# Reshaping a nanobody against phosphomannose isomerase

The site on *Raoultella terrigena* phosphomannose isomerase poses a mixed chemical problem. Its strands and loops set arginine and lysine beside acids, histidines and hydrophobic patches, so a binder has to accommodate charge and shape together.

Target sequence: MPKAKAGGRSARACTSASFIETRRHWFSAPVTHHTHGGVNVLNLVEGAEAVVDSPSGAFAPFNVRYAETFIIPAAVGEYRISPSGQGIGQQLATIKAWVRG

Starting nanobody: EVQLLESGGGLVQPGGSLRLSCAASGRPLSEYWVGWFRQAPGKGREFVATIDRDGGTTYYGDSVKGRFTISRDNSKNTAYLQMNSLRAEDTAVYYCAAVEEVSEDDSEKEVPYYWGQGTQVTVSS

Predicted starting complex, target first:
């Protein structure tokens, strides 16, 4: 039986010079993310709670709960998402959206 | 892969302190986030604290914030839990655990949590 997959299928919405891509990430361990020079918009779509932090100290850590959306500014670069609180022991998932191009 | 051994548990009076150690072998502990968990009789395993690979970031369960401190010394391949102001409800078997950090490109990868065998802490007068 295949395991749940990170990223799944990309979806696009066309604009004049760019389009929006999305990817689903499943995790039960701390996960490193990167903005790659663009704003990242994420939604916690599975699991109770996670913490979002910045190893470089670009922002103070904050918790997100199931169904909450959060935004990571482009300049942040590296950030992490980890299970926290009641989310520990669960498989969590985020949907991440960004502009490509 | 990594093997973990807890020590430092024991019997202590309310208000007392204990320091738990989690010694790693087989792999450098510096490759892992370390966590402490506890399990009281008849209850599920409860999150206590976690620390990232270099010790720059720590998180605590609500019931232990301000009383417990997690730390690590990667040169000694060991993590610690300093427990102060102990209460009867802190009585439990304490486990350390280690888990790899993954990247967003590998977030669906199942990574194992590695567990120690546990050390008993009993808070009683």
């Amino acid at each position: 039986m295949p395991k749940a997959k990170a990223g799944g299928r990309s979806a696009r919405a066309c604009t004049s010079a760019s389009f929006i891509e999305t990817r689903r990430h499943w995790f039960s361990a701390p996960v490193t993310h990167h903005t790659h020079g663009g704003v990242n918009v994420l939604n916690l779509v599975e699991g109770a709670e996670a913490v979002v932090d910045s190893p470089s100290g670009a922002f103070a850590p904050f918790n997100v709960r199931y169904a909450e959306t959060f935004i990571i500014p482009a300049a942040v670069g590296e950030y992490r998402i980890s299970p926290s609180g009641q989310g520990i022991g669960q498989q969590l998932a985020t949907i991440k959206a960004w502009v490509r191009g | 892969e990594v093997q973990l051994l807890e020590s430092g548990g024991g019997l202590v009076q309310p208000g007392g302190s204990l320091r738990l150690s989690c010694a790693a072998s087989g792999r450098p502990l510096s490759e892992y986030w370390v966590g402490w968990f506890r399990q009281a009789p008849g209850k599920g395993r409860e999150f206590v604290a976690t620390i990232d690979r270099d010790g720059g970031t720590t998180y605590y369960g609500d019931s232990v914030k301000g009383r417990f401190t997690i730390s690590r010394d990667n040169s000694k391949n060991t993590a610690y839990l300093q427990m102060n102001s102990l209460r009867a409800e802190d009585t439990a078997v304490y486990y350390c655990a280690a888990v790899e950090e993954v990247s967003e490109d590998d977030s669906e990868k199942e990574v194992p949590y590695y567990w120690g065998q546990g050390t008993q802490v009993t808070v009683s007068s």

Numbering runs sequentially along each chain rather than following an antibody scheme. All structures and binding outcomes here were computed, and none was measured. Each candidate was made from, and compared with, the baseline, meaning the best design so far. All swaps were in the binder.

## D52→N/S103→A/E104→F/D105→Q

D52 in CDR2 formed a salt bridge with target R80. In CDR3, S103 grazed target V31 and T32, E104 engaged target T32 through H34 and paired with K96, and D105 paired with target R23. The predicted effect was strongly negative, and no reliable binding mode emerged. Removing acids that faced positive charges was a plausible cause, though no swap was isolated.

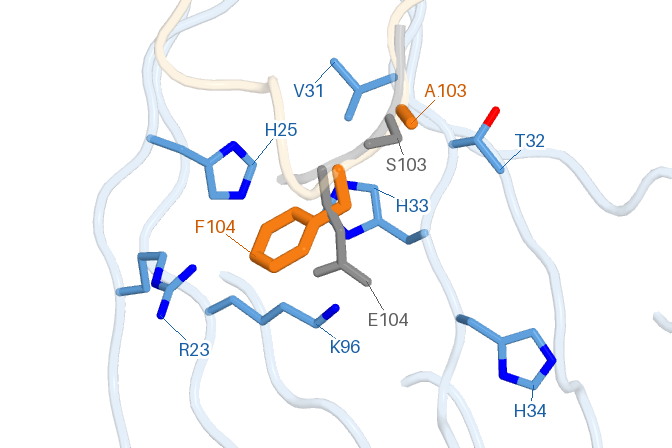
E104→F and S103→A near target T32, H33 and K96, with old side chains gray, new ones orange and target residues blue. Only one of the repeated predictions is pictured each time, with dashes for its possible hydrogen bonds; only those that persist from model to model count as bonds in the text.

## V99→I/E104→Q/S107→N/E110→R

Within CDR3, V99 brushed target A29 and P30, and S107 brushed target A6, while E104 and E110 paired with target K96 and K3. This candidate was expected to be a far weaker binder. Its placement was uncertain, perhaps because it again gave up negative charge near basic residues.

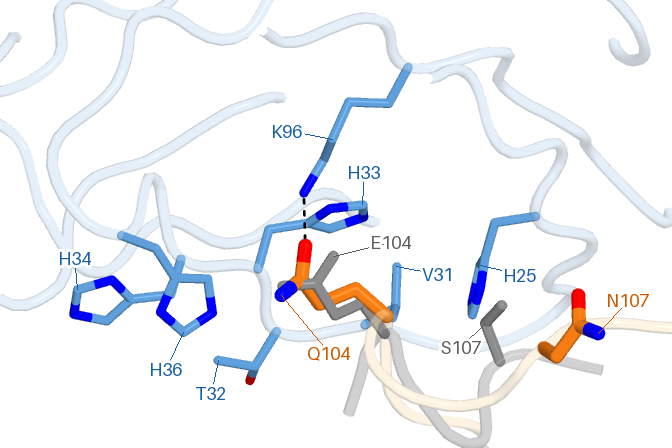
E104→Q and S107→N with target H25, T32, H33 and K96.

## E110→P

This swap alone replaced the partner of target K3. The calculation strongly disfavored it and found no convincing pose. Proline removes a backbone NH and restricts backbone angles, which may have distorted CDR3.

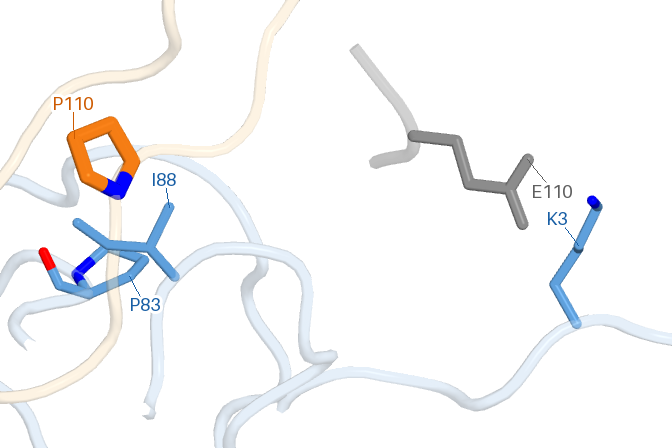
E110→P overlaid on the baseline pose, with target K3, P83 and I88.

## W33→R/E101→R/S103→T/E108→Q

W33 in CDR1 rested against target P30 and R80. E101 in CDR3 paired with that arginine and hydrogen-bonded to target T32, while S103 and E108 made only glancing contacts. The candidate came out far behind in the prediction, without a dependable pose. New arginines beside target R80 could have turned attraction into repulsion.

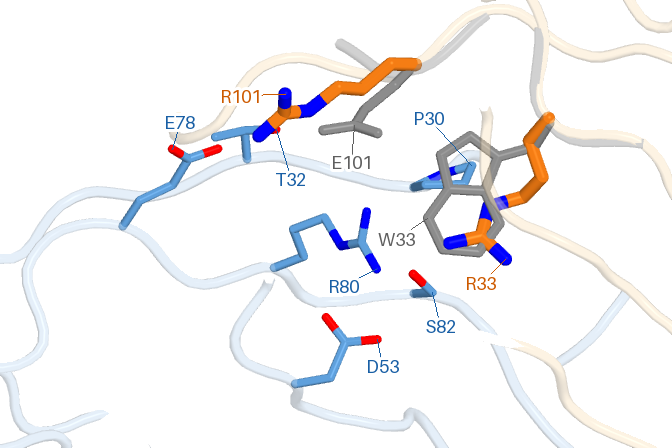
W33→R and E101→R overlaid on the baseline pose, with target P30, E78 and R80.

## Y59→S/E108→G/E110→Y/Y113→I

Y59 in CDR2 lay against target V51 and hydrogen-bonded to D53, and Y113 in CDR3 bonded to the target S28 backbone. E108 skimmed target K5 and A6, and E110 paired with target K3. Binding was predicted to be much weaker. No pose was trustworthy, leaving the loss of the tyrosines as one possible explanation.

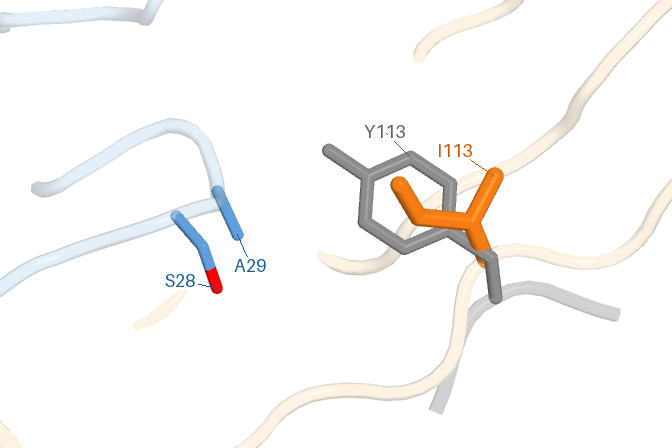
Y113→I beside target S28 and A29.

## S107→T/E110→P

S107 lightly touched target A6, and E110 reached target K3. The predicted effect was again strongly negative, with the complex unresolved. E110→P had done this alone, so little could be learned about the threonine.

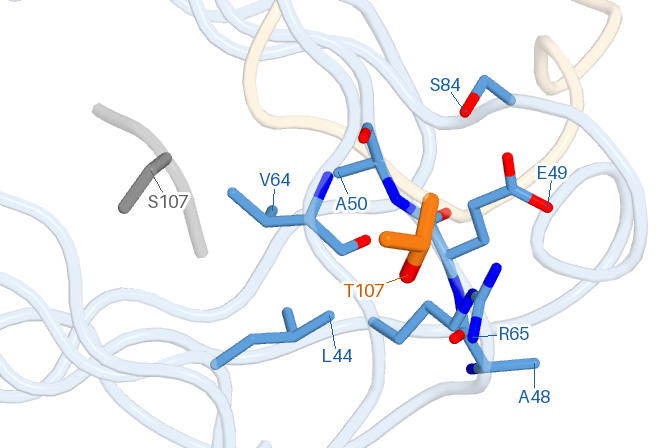
S107→T overlaid on the baseline pose, with target E49, V64 and R65.

## D52→T/S107→D

D52 both packed against and paired with target R80, whereas S107 was peripheral. This candidate was predicted to bind more weakly. D107 gained contact with target G8 and a salt bridge to R23, but T52 hardly reached target R80, and binder T57 lost its hydrogen bond to it. The new pairing apparently could not repay those losses.

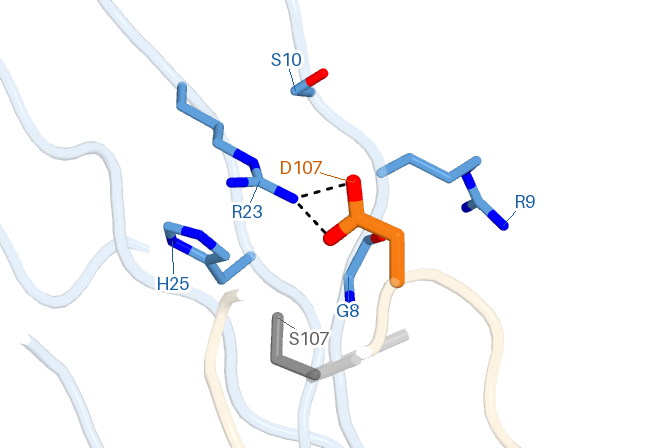
S107→D near target G8, R23 and H25, with the old binder overlaid on the new pose.

## Y59→G

Here only the tyrosine contacting target V51 and D53 was replaced. The candidate fell far behind in the prediction. G59 made no lasting contact, the pose shifted, and binder E110 lost target K3. The ring and hydroxyl probably helped seat CDR2.

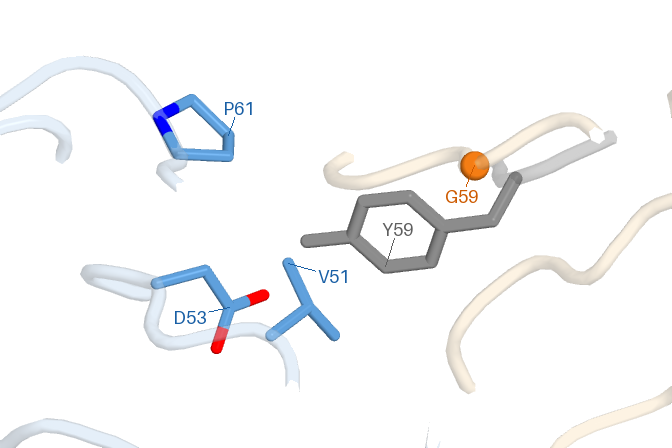
Y59→G with target V51, D53 and P61.

## Y113→L

Y113 hydrogen-bonded to the backbone of target S28. Its replacement was heavily disfavored by the calculation, and no credible pose remained. Leucine, like the earlier isoleucine, lacks both ring and hydroxyl, suggesting that hydrophobic bulk was not enough.

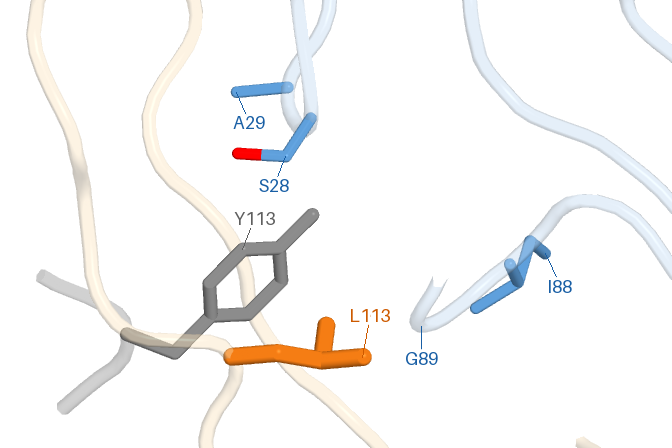
Y113→L with target S28, A29 and I88.

## T57→S

T57 in CDR2 hydrogen-bonded to target R80. The predicted effect was positive, and this candidate became the baseline. S57 kept the bond with one less methyl group, though the contacts did not explain the gain. Binder E110 lost its salt bridge to target K3, suggesting that this pairing was dispensable and that the trouble with P110 lay in the backbone.

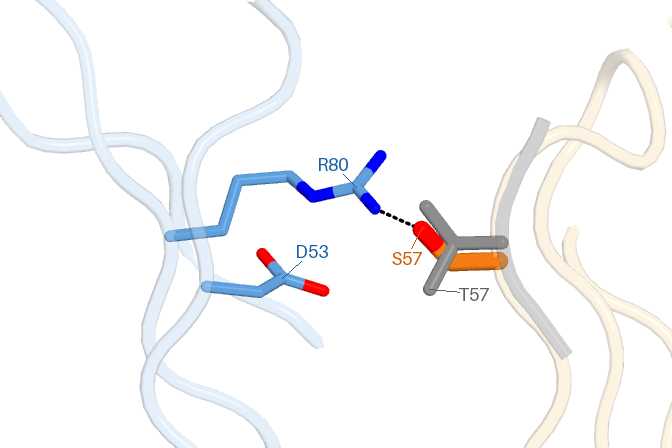
T57→S beside target D53 and R80.

## E110→D

E110 now had no persistent partner on the target. Shortening it left predicted binding essentially unchanged, and the swap was not kept. D110 also made no steady contact, consistent with an acid facing solvent.

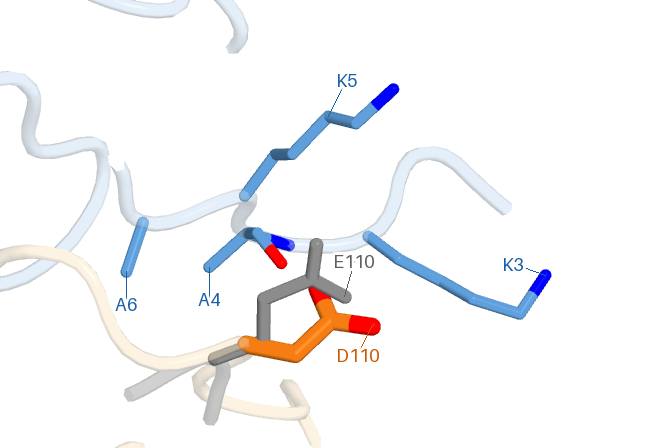
E110→D with target K3 through A6.

## S107→A/E108→N/K109→L/E110→D

This CDR3 stretch was loosely engaged: S107 grazed target G7 and G8, E108 grazed G8, and the others held no contact. The candidate was expected to be a stronger binder, and all four swaps entered the baseline. L109 settled against target H25 and F27, and D110 hydrogen-bonded to target S28 and Q91, while A107 and N108 stayed free. Covering aromatic surface may have helped, but the gain belonged to the group. D110 had made no difference alone.

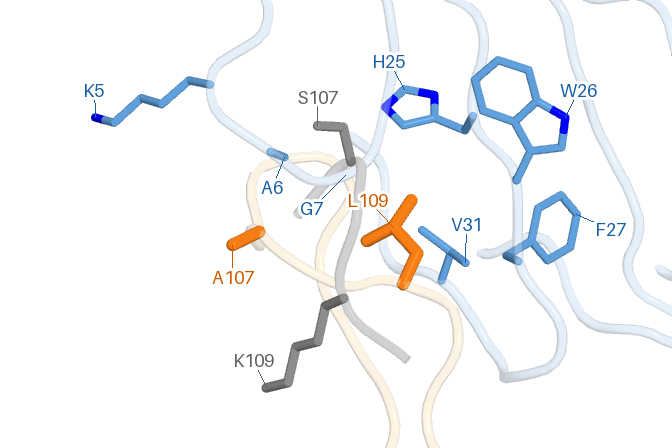
K109→L and S107→A near target H25, W26 and F27, with the old binder overlaid on the new pose.

## V99→P

V99, at the base of CDR3, now packed against target A29 and P30. The variant was predicted to bind far more weakly and could not be placed reliably. Proline may have disrupted the backbone from which the loop emerges.

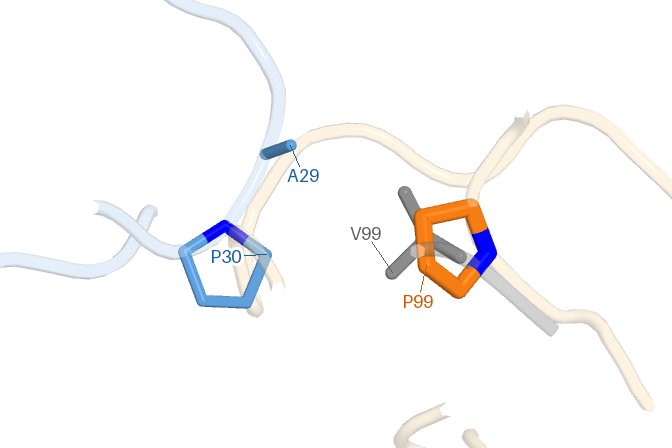
V99→P overlaid on the baseline pose, with target A29 and P30.

## L109→K/D110→P

L109 covered target H25 and F27, and D110 bonded to target S28 and Q91. The calculation strongly disfavored this pair. The binder adopted a different pose in which neither new residue held a contact. Lost packing could have contributed, and every candidate with P110 had fared badly.

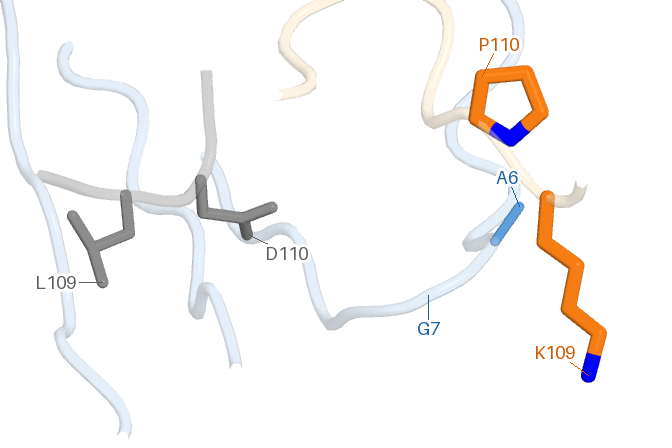
L109→K and D110→P with target A6 and G7, the old binder overlaid on the new pose.

## D54→S/L109→P

D54 in CDR2 had no steady contact, while L109 lay on target H25 and F27. This candidate came out ahead in the prediction and became the baseline. S54 remained free. P109 packed against target W26 and Q91, and its backbone hydrogen-bonded to target S28.

Binder A107 gained packing on target H25 and V31, as did E101 on target R80. In exchange, binder V99, V102 and D110 lost contacts with target A29, V31 and S28, respectively. Proline may have stabilized a better-fitting turn, though its effect was not separated from that of S54.

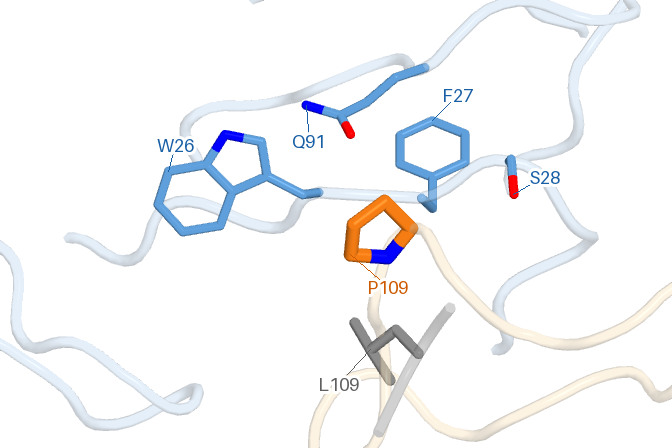
L109→P near target W26, S28 and Q91, with the old binder overlaid on the new pose.

## S103→Y

S103 only skimmed target V31 and T32. The predicted effect of enlarging it was negative. Y103 packed on target T32, and binder V99 and V102 regained their packing, but E101 and Y113 lost theirs on target R80 and A29. Although E101 also moved away from the like-charged target E78, the ring seemed to displace more useful contacts than it supplied.

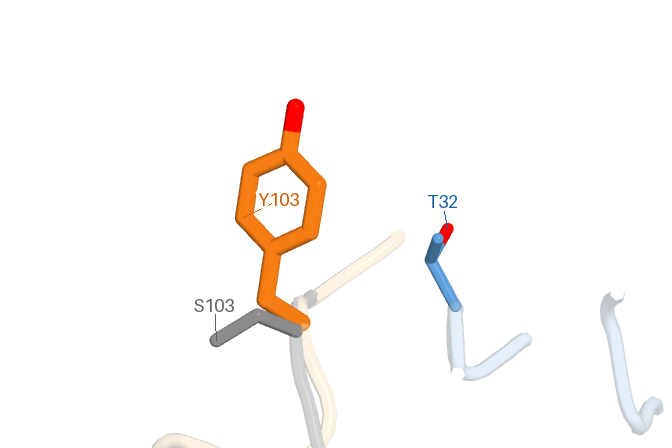
S103→Y beside target T32.

## D52→Y

D52 still formed its salt bridge with target R80. The candidate was expected to be a much weaker binder and had no well-defined pose. Tyrosine added bulk, but it also shared the loss of charge with the earlier asparagine and threonine, pointing to the carboxylate as the important feature.

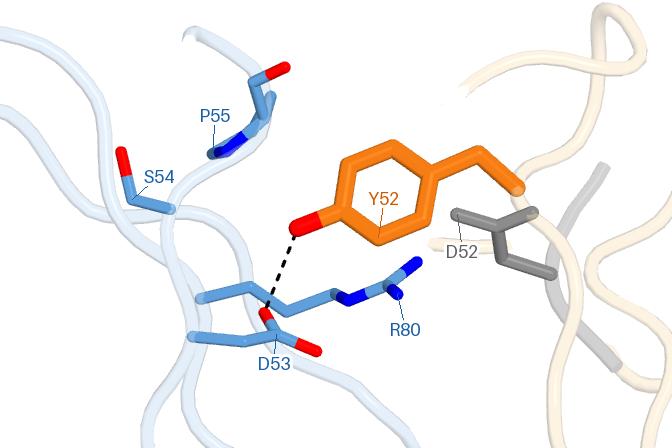
D52→Y with target D53, P55 and R80.

## What this target wants from a binder

The best design carried D54→S/T57→S/S107→A/E108→N/K109→P/E110→D. It was predicted to bind far more tightly than the starting nanobody, with a confidently modelled interface.

Final sequence: EVQLLESGGGLVQPGGSLRLSCAASGRPLSEYWVGWFRQAPGKGREFVATIDRSGGSTYYGDSVKGRFTISRDNSKNTAYLQMNSLRAEDTAVYYCAAVEEVSEDDANPDVPYYWGQGTQVTVSS

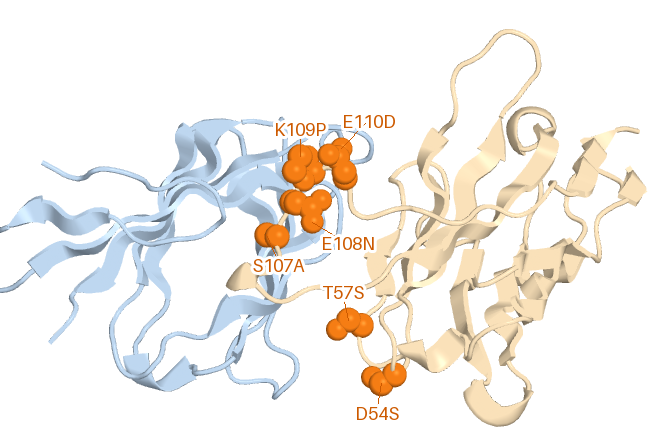
The whole final complex, with the target pale blue, the binder pale orange and side chains that differ from the start as orange spheres.

The predictions favored surrounding target R80 with binder acids at 52 and 101, a small hydroxyl at 57 and the ring of W33. They also favored binder tyrosines at 59 and 113, facing target V51 and D53, and S28 and A29, respectively. Binder E104 and D105 met target K96 and R23, although their swaps, like those at 33 and 101, were tested only in groups. Framework F37 and F47 covered target I88 and were never varied.

Along CDR3, the modelled interface relied on backbone pairing, with binder V102 and E104 bonding to target T32 and N108 to target W26. Small residues at binder 103 and 107 and a nonpolar one at 109 suited this surface. The calculations argued against proline at 99 or 110, a bulky ring at 103, removing either tyrosine, and giving up the acids that face the target's basic strand residues.